# Side-chain swaps in a minibinder against a DUF1344 protein

How can a small protein grip a surface where greasy side chains, acidic groups and backbone hydrogen-bonding sites lie side by side? This site on a DUF1344 domain-containing protein from Hyphomicrobiales poses that problem for a 73-residue minibinder.

Target sequence: MRIPAAAFALFMFALPALAADAEGKVTKVDEDNLTITLENGQTYKLPSEMDISVIQPGMEVVLAYREGDKGVKQITDMVLPE

Starting binder: MSAAEAVARIFLRLARAEGLSPRARREAARLFRRFRRLIRERGAGEEVLQESRRAIADFARDNGLRRYIFPPQ

Modelled complex:
Amino acid sequence: MRIPAAAFALFMFALPALAADAEGKVTKVDEDNLTITLENGQTYKLPSEMDISVIQPGMEVVLAYREGDKGVKQITDMVLPE
Amino acid sequence: MSAAEAVARIFLRLARAEGLSPRARREAARLFRRFRRLIRERGAGEEVLQESRRAIADFARDNGLRRYIFPPQ
């Protein structure tokens, strides 16, 4: 059996998807770390330029995010109630 | 999945949102199908991403929602 086939198969291991979406009620807002946690138990990072005070526990949000360094879920798009 | 696919799926989530009118939910469902088709036809590139983000902005304005976008710089 030839070794190139095994190396090629290893080469075919796909990286995880870089982006995804989520929704749910906000259960925690962490102003120190600029994160929010949803009912799904997952924590999402907001960029430093956002005023995190506009987000309150109990709000239902819909968001898109990408996987950043160390698996941090970085929000790219978010829809909130007014 | 790609950024464009993730953003298009915001409309799928909105189509199921209890706080929206039936009309708004139907509109969100139509937009999801439109962008899913557009991604299949044109790919999940920057042009489709920007079109989907513009559609989210319009939808949010028309339905009393706030919308935020945090593109990398």
């Amino acid at each position: 059996m030839r070794i190139p086939a095994a190396a090629f198969a290893l080469f075919m291991f796909a990286l995880p998807a870089l982006a995804a979406d989520a929704e749910g009620k906000v259960t925690k807002v962490d102003e120190d770390n600029l994160t929010i946690t949803l009912e799904n138990g997952q924590t999402y990072k907001l960029p430093s330029e956002m005023d995190i005070s506009v987000i309150q526990p109990g709000m239902e949000v819909v968001l898109a995010y990408r996987e950043g360094d160390k698996g941090v879920k970085q929000i790219t798009d978010m829809v909130l109630p007014e | 999945m790609s950024a464009a696919e993730a953003v298009a799926r915001i409309f799928l989530r909105l189509a199921r949102a209890e706080g929206l009118s039936p009309r708004a939910r139907r509109e969100a469902a139509r937009l999801f199908r439109r962008f899913r088709r557009l991604i299949r036809e044109r790919g999940a590139g920057e042009e489709v991403l920007q079109e989907s983000r513009r559609a989210i902005a319009d939808f949010a304005r028309d339905n009393g929602l706030r919308r935020y976008i945090f593109p990398p710089q």

Every structure, gain, loss and tie here is computed rather than measured. Each variant is compared with the parent, the best design so far. Swapped residues always belong to the binder.

## Aspartate in place of Ala3

Is aspartate in place of Ala3 bad news for binding? Yes, predicted binding is far worse.

Ala3, in the first helix, only grazes target Ala19, and the variant has no reliable docked structure. A negative charge may be unwelcome beside that nonpolar residue.

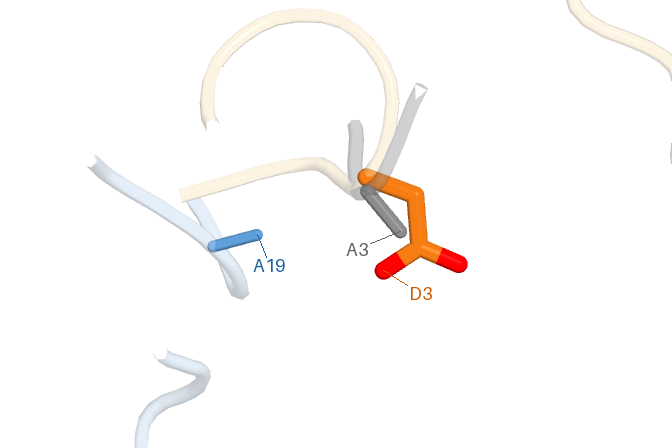
Aspartate (orange) in place of Ala3 (gray), overlaid on the parent's pose near target Ala19 (blue). The close-ups each come from a single predicted structure, whose polar contacts are dashed; the description keeps to bonds found in a majority of the models.

## Tryptophan in place of Phe70

Would tryptophan in place of Phe70 make the binder better? Probably not; it looks far worse.

The parent's loop phenylalanine nestles against target Leu46, Pro47, Met50, Ile75 and Thr76. No convincing complex emerges with tryptophan, whose larger ring may not fit.

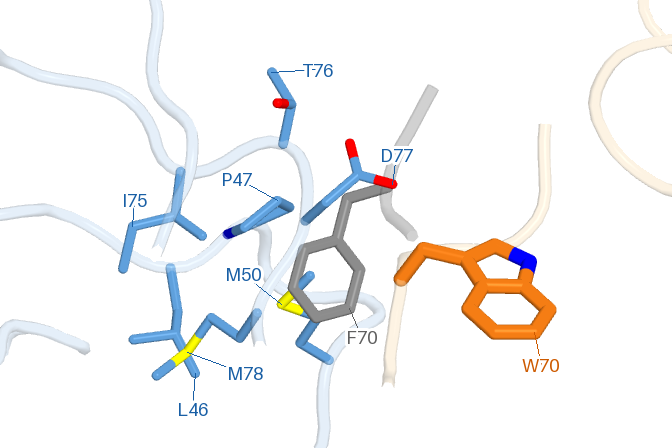
Tryptophan in place of Phe70, with target Leu46, Pro47, Met50 and Ile75.

## Tyrosine in place of Arg53

True or false: tyrosine in place of Arg53 weakens binding. True, and the predicted loss is large.

Arg53 reaches from the third helix to form a salt bridge with target Asp77. Neutral tyrosine cannot pair charges, which may explain why the variant cannot be placed reliably.

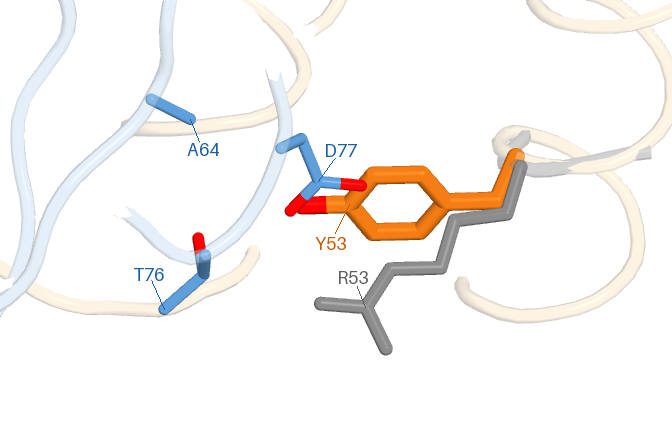
Tyrosine in place of Arg53, overlaid on the parent's pose near target Asp77.

## Isoleucine in place of Ala3, asparagine of Arg13, tryptophan of Leu14, isoleucine of Tyr68

Do these swaps render the binder less effective? Yes, it is predicted to bind far less well.

In the parent, Arg13 pairs with target Asp21, Tyr68 rests on target Met50 and Leu80, and the other two make only glancing contact. The variant has no dependable pose. Losing the salt bridge could contribute, but no single swap can be blamed.

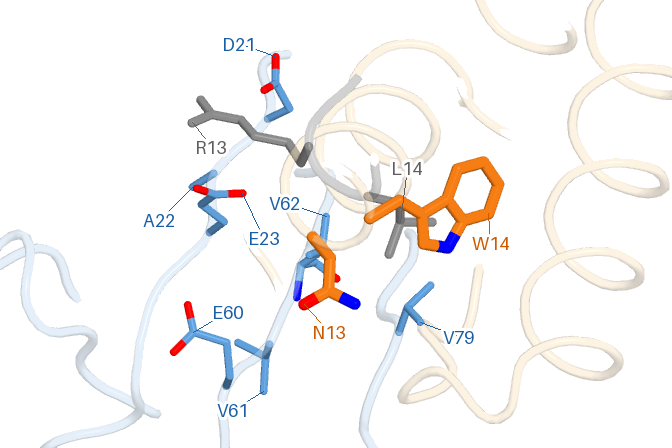
Asparagine in place of Arg13 and tryptophan in place of Leu14, overlaid on the parent's pose near target Asp21 and Val62.

## Asparagine in place of Tyr68

With asparagine in place of Tyr68, how well does the binder bind? Less well than before, by prediction.

This strand position keeps its backbone hydrogen bond to target Met78 and its contact with Met50, but loses Leu80. Binder Phe70 also loses target Ile75. A small polar side chain probably covers this greasy patch poorly.

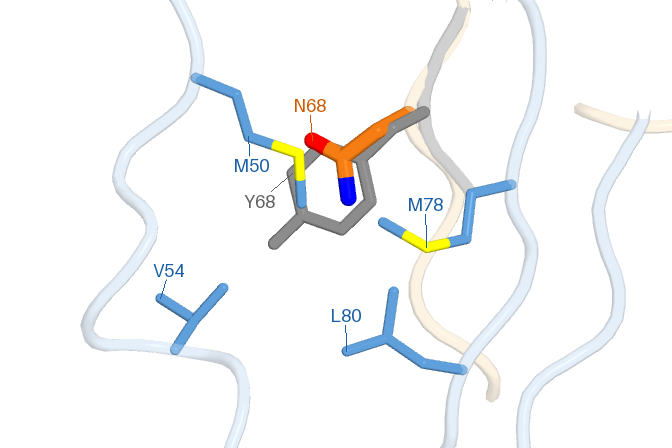
Asparagine in place of Tyr68, with target Met50, Met78 and Leu80.

## Aspartate in place of Arg66

Is aspartate in place of Arg66 bad news for binding? Yes, the predicted drop is large.

Arg66, on the binder's strand, hydrogen-bonds to the target backbone at Leu80 and Pro81 and lies against Glu82. The variant finds no credible fit, perhaps because aspartate repels that glutamate.

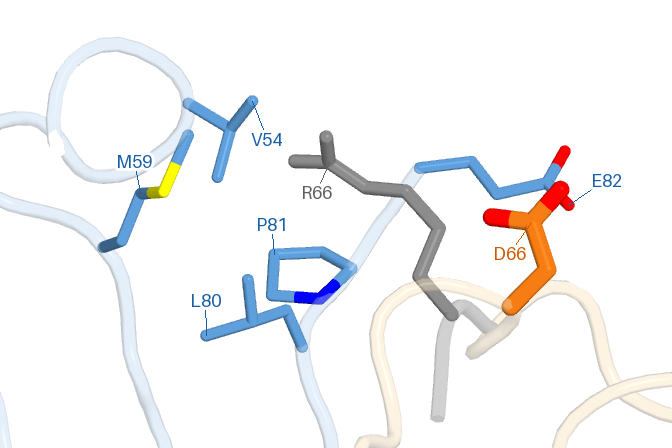
Aspartate in place of Arg66, overlaid on the parent's pose near target Leu80, Pro81 and Glu82.

## Isoleucine in place of Ala3

Would isoleucine in place of Ala3, on its own, make the binder better? Probably, yes.

Where alanine hardly reaches target Ala19, isoleucine presses against both Ala19 and Thr76, and binder Val7 gains contact with target Asp77. The larger nonpolar group seems to fill spare room. This variant becomes the parent.

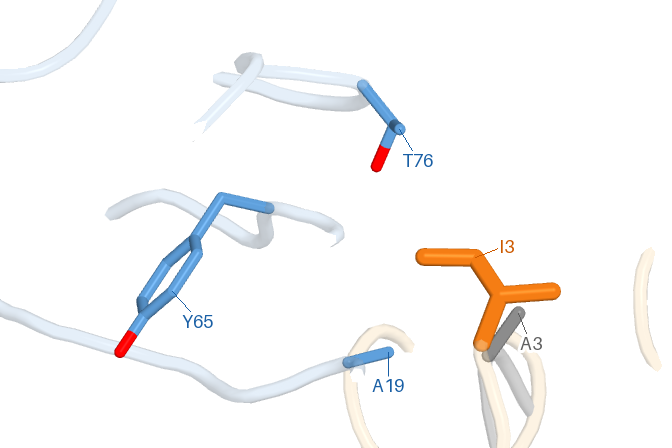
Isoleucine in place of Ala3, with target Ala19, Tyr65 and Thr76.

## Phenylalanine in place of Ile3, tyrosine of Arg53, asparagine of Gly64, tryptophan of Leu65

True or false: this variant binds less tightly than the parent. True, it is predicted to bind far less tightly.

No trustworthy complex results. The swaps alter Ile3's packing, Leu65's contact with target Val79 and the loop beside target Glu82. Tyrosine at position 53 is already very damaging alone, so the other three cannot be judged.

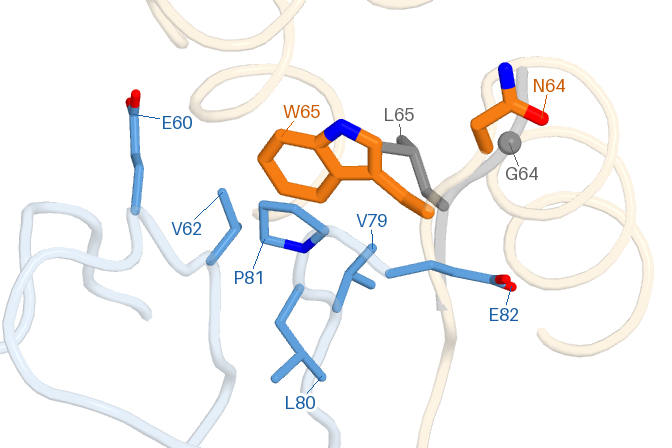
Tryptophan in place of Leu65 and asparagine in place of Gly64, with target Val62, Val79 and Glu82.

## Proline in place of Ile69

Does proline in place of Ile69 render the binder less effective? No, it is predicted to be more effective.

Isoleucine only brushes target Thr76 and Asp77, whereas proline settles against Asp77. Binder Ile10 and Arg66 gain target Asp77 and Val54, respectively, although binder Phe70 loses target Pro47, Ile75 and its backbone bond to Thr76. Proline may usefully stiffen the loop after the strand, and it is carried forward.

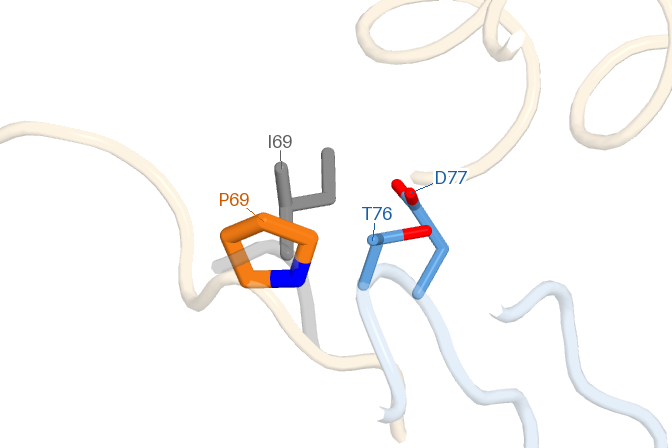
Proline in place of Ile69, with target Thr76 and Asp77.

## Isoleucine in place of Val7, methionine of Ile10, serine of Arg13, serine of Gly64

After these swaps, how well does the binder bind? It is expected to bind less well.

Positions 7 and 64 keep their contacts, and methionine adds target Met78. Ser13 hydrogen-bonds to target Glu23 but gives up arginine's salt bridges to Asp21 and Glu23. That loss is a plausible cause, though it is not isolated.

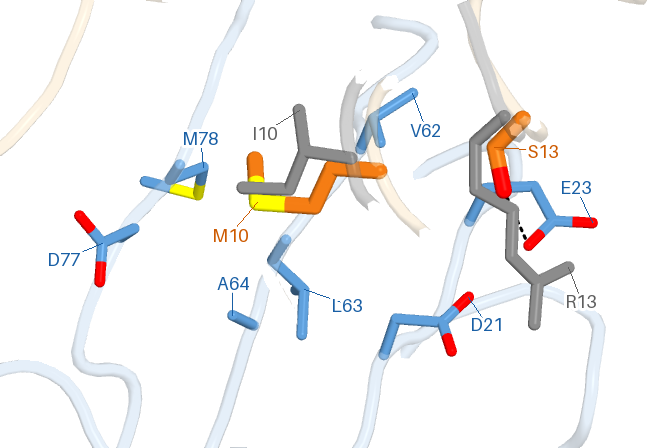
Methionine in place of Ile10 and serine in place of Arg13, with target Asp21, Glu23, Val62 and Met78.

## Valine in place of Arg67

Is valine in place of Arg67 bad news for binding? Yes, predicted binding is worse.

This strand arginine skims target Met78, Val79 and Leu80, and valine skims the first two. Such faint contacts do not explain the drop.

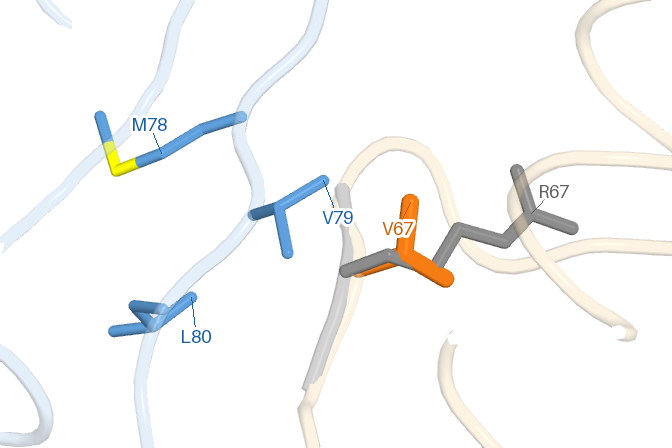
Valine in place of Arg67, with target Met78, Val79 and Leu80.

## Arginine in place of Val7

Would arginine in place of Val7 make the binder better? Probably not; it looks far worse.

Val7, in the first helix, sits against target Asp77. Despite offering an opposite charge, arginine yields no reliable pose, possibly because it is too long for the space.

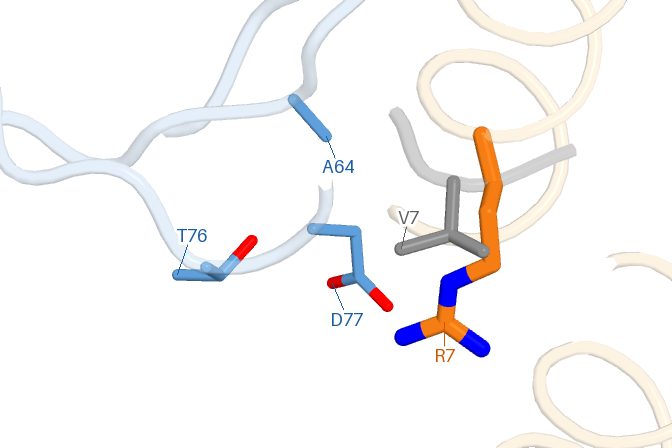
Arginine in place of Val7, overlaid on the parent's pose near target Ala64, Thr76 and Asp77.

## Isoleucine in place of Leu38, isoleucine of Ser52, alanine of Gly64, valine of Arg67

True or false: this variant binds less tightly than the parent. False; it is predicted to bind more tightly.

Helical positions 38 and 52 have no lasting target contact before or after, and positions 64 and 67 remain marginal, so contacts leave the gain unexplained. Since Val67 alone is harmful, its companions presumably compensate, perhaps through the binder's own fold. All four pass into the new parent.

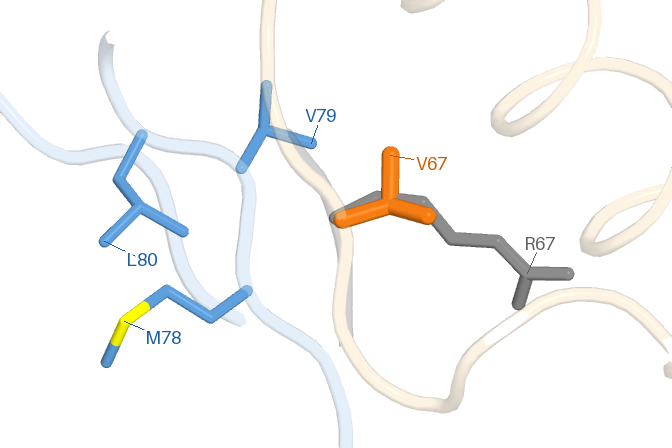
Valine in place of Arg67, with target Met78, Val79 and Leu80.

## Proline in place of Met1, leucine of Phe11, tyrosine of Val67, phenylalanine of Tyr68

Do these swaps render the binder less effective? No; it is predicted to be about equally effective.

Tyr67 gains a hydrogen bond to target Asp77, while Phe68 forfeits the parent's bond to target Glu49 but still covers Met50. Pro1 loses target Ala20, and position 11 stays off the interface. Gains and losses may cancel, and the parent stands.

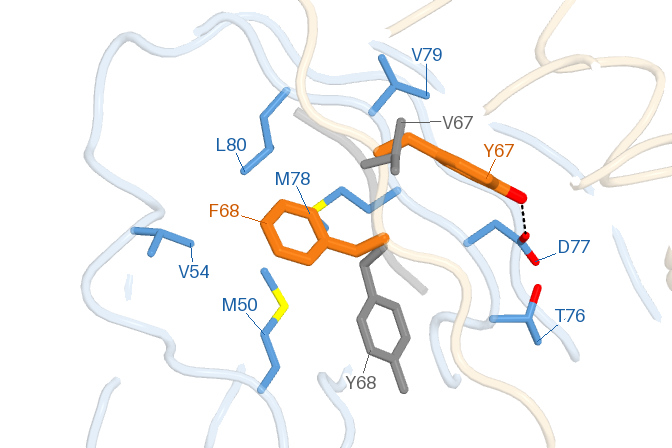
Phenylalanine in place of Tyr68 and tyrosine in place of Val67, with target Met50, Asp77 and Leu80.

## Proline in place of Met1, arginine of Ala17, phenylalanine of Val67, isoleucine of Tyr68

After these swaps, how well does the binder bind? About as well as before, by prediction.

Arg17 newly reaches target Glu60 from a loop, Phe67 meets target Asp77, and Pro1 keeps the backbone bond to target Ala19. Ile68 trades tyrosine's side-chain contacts for target Leu80, while binder Ile10 and Pro69 lose target Asp77. The exchanges appear to balance, and none is kept.

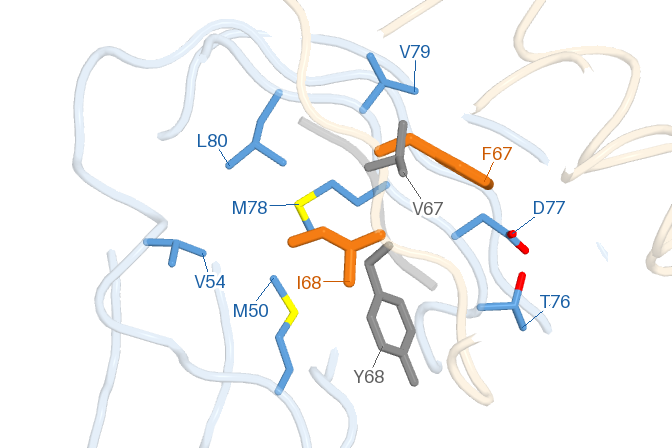
Isoleucine in place of Tyr68 and phenylalanine in place of Val67, with target Met50, Asp77 and Leu80.

## Glutamine in place of Arg66

Is glutamine in place of Arg66 bad news for binding? No, it is predicted to be neither good nor bad.

Glutamine retains the backbone bond to target Leu80, loses Val54, touches Glu82 and hydrogen-bonds to the Pro81 backbone. Positive charge therefore seems dispensable here, though aspartate is poorly tolerated. The parent keeps arginine.

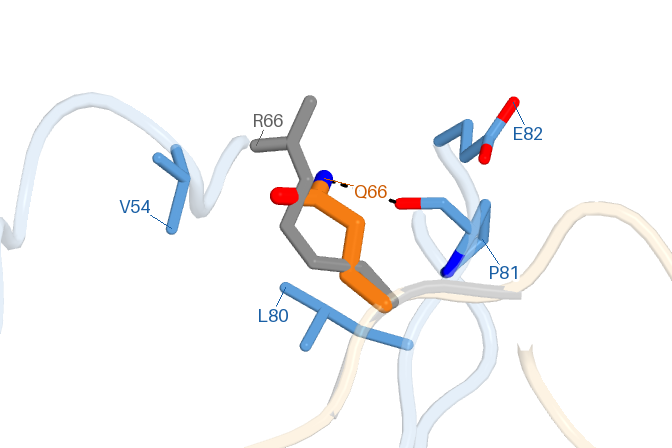
Glutamine in place of Arg66, with target Val54, Leu80, Pro81 and Glu82.

## What this target wants from a binder

The best design carries Ile3, Ile38, Ile52, Ala64, Val67 and Pro69, and is predicted to bind far better than the start.

Its sequence: MSIAEAVARIFLRLARAEGLSPRARREAARLFRRFRRIIRERGAGEEVLQEIRRAIADFARDNALRVYPFPPQ

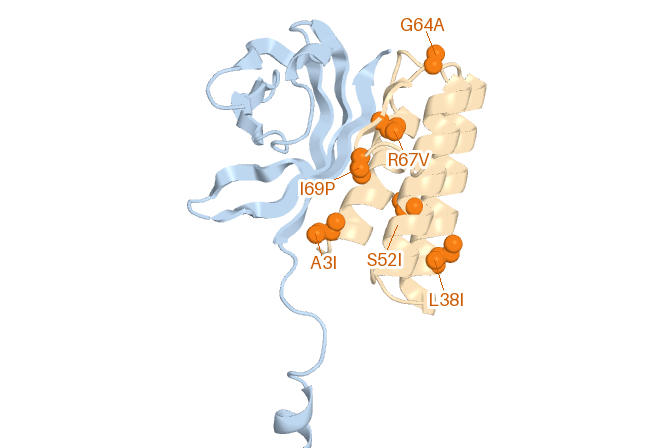
The final complex, with the target pale blue, the binder pale orange and side chains that differ from the start as orange spheres.

The predictions favor a first helix that lays nonpolar Ile3, Ala6, Val7 and Ile10 against the target's strands. Binder arginines meet the surrounding acids: Arg9 pairs with target Asp21, Arg13 with Asp21 and Glu23, and Arg53 with Asp77.

They also favor a binder strand whose backbone bonds to target Leu80 and Met78 through positions 66 and 68, with Leu65 against target Val79. Position 66 accepts arginine or glutamine, and proline suits position 69. Position 68 prefers tyrosine to asparagine, with phenylalanine or isoleucine tolerated in some combinations.

The predictions argue against aspartate at binder positions 3 and 66, arginine at 7, tyrosine at 53, tryptophan at 70, and valine at 67 without its companion swaps. Removing Arg13 also looks risky, although that evidence comes only from combined swaps.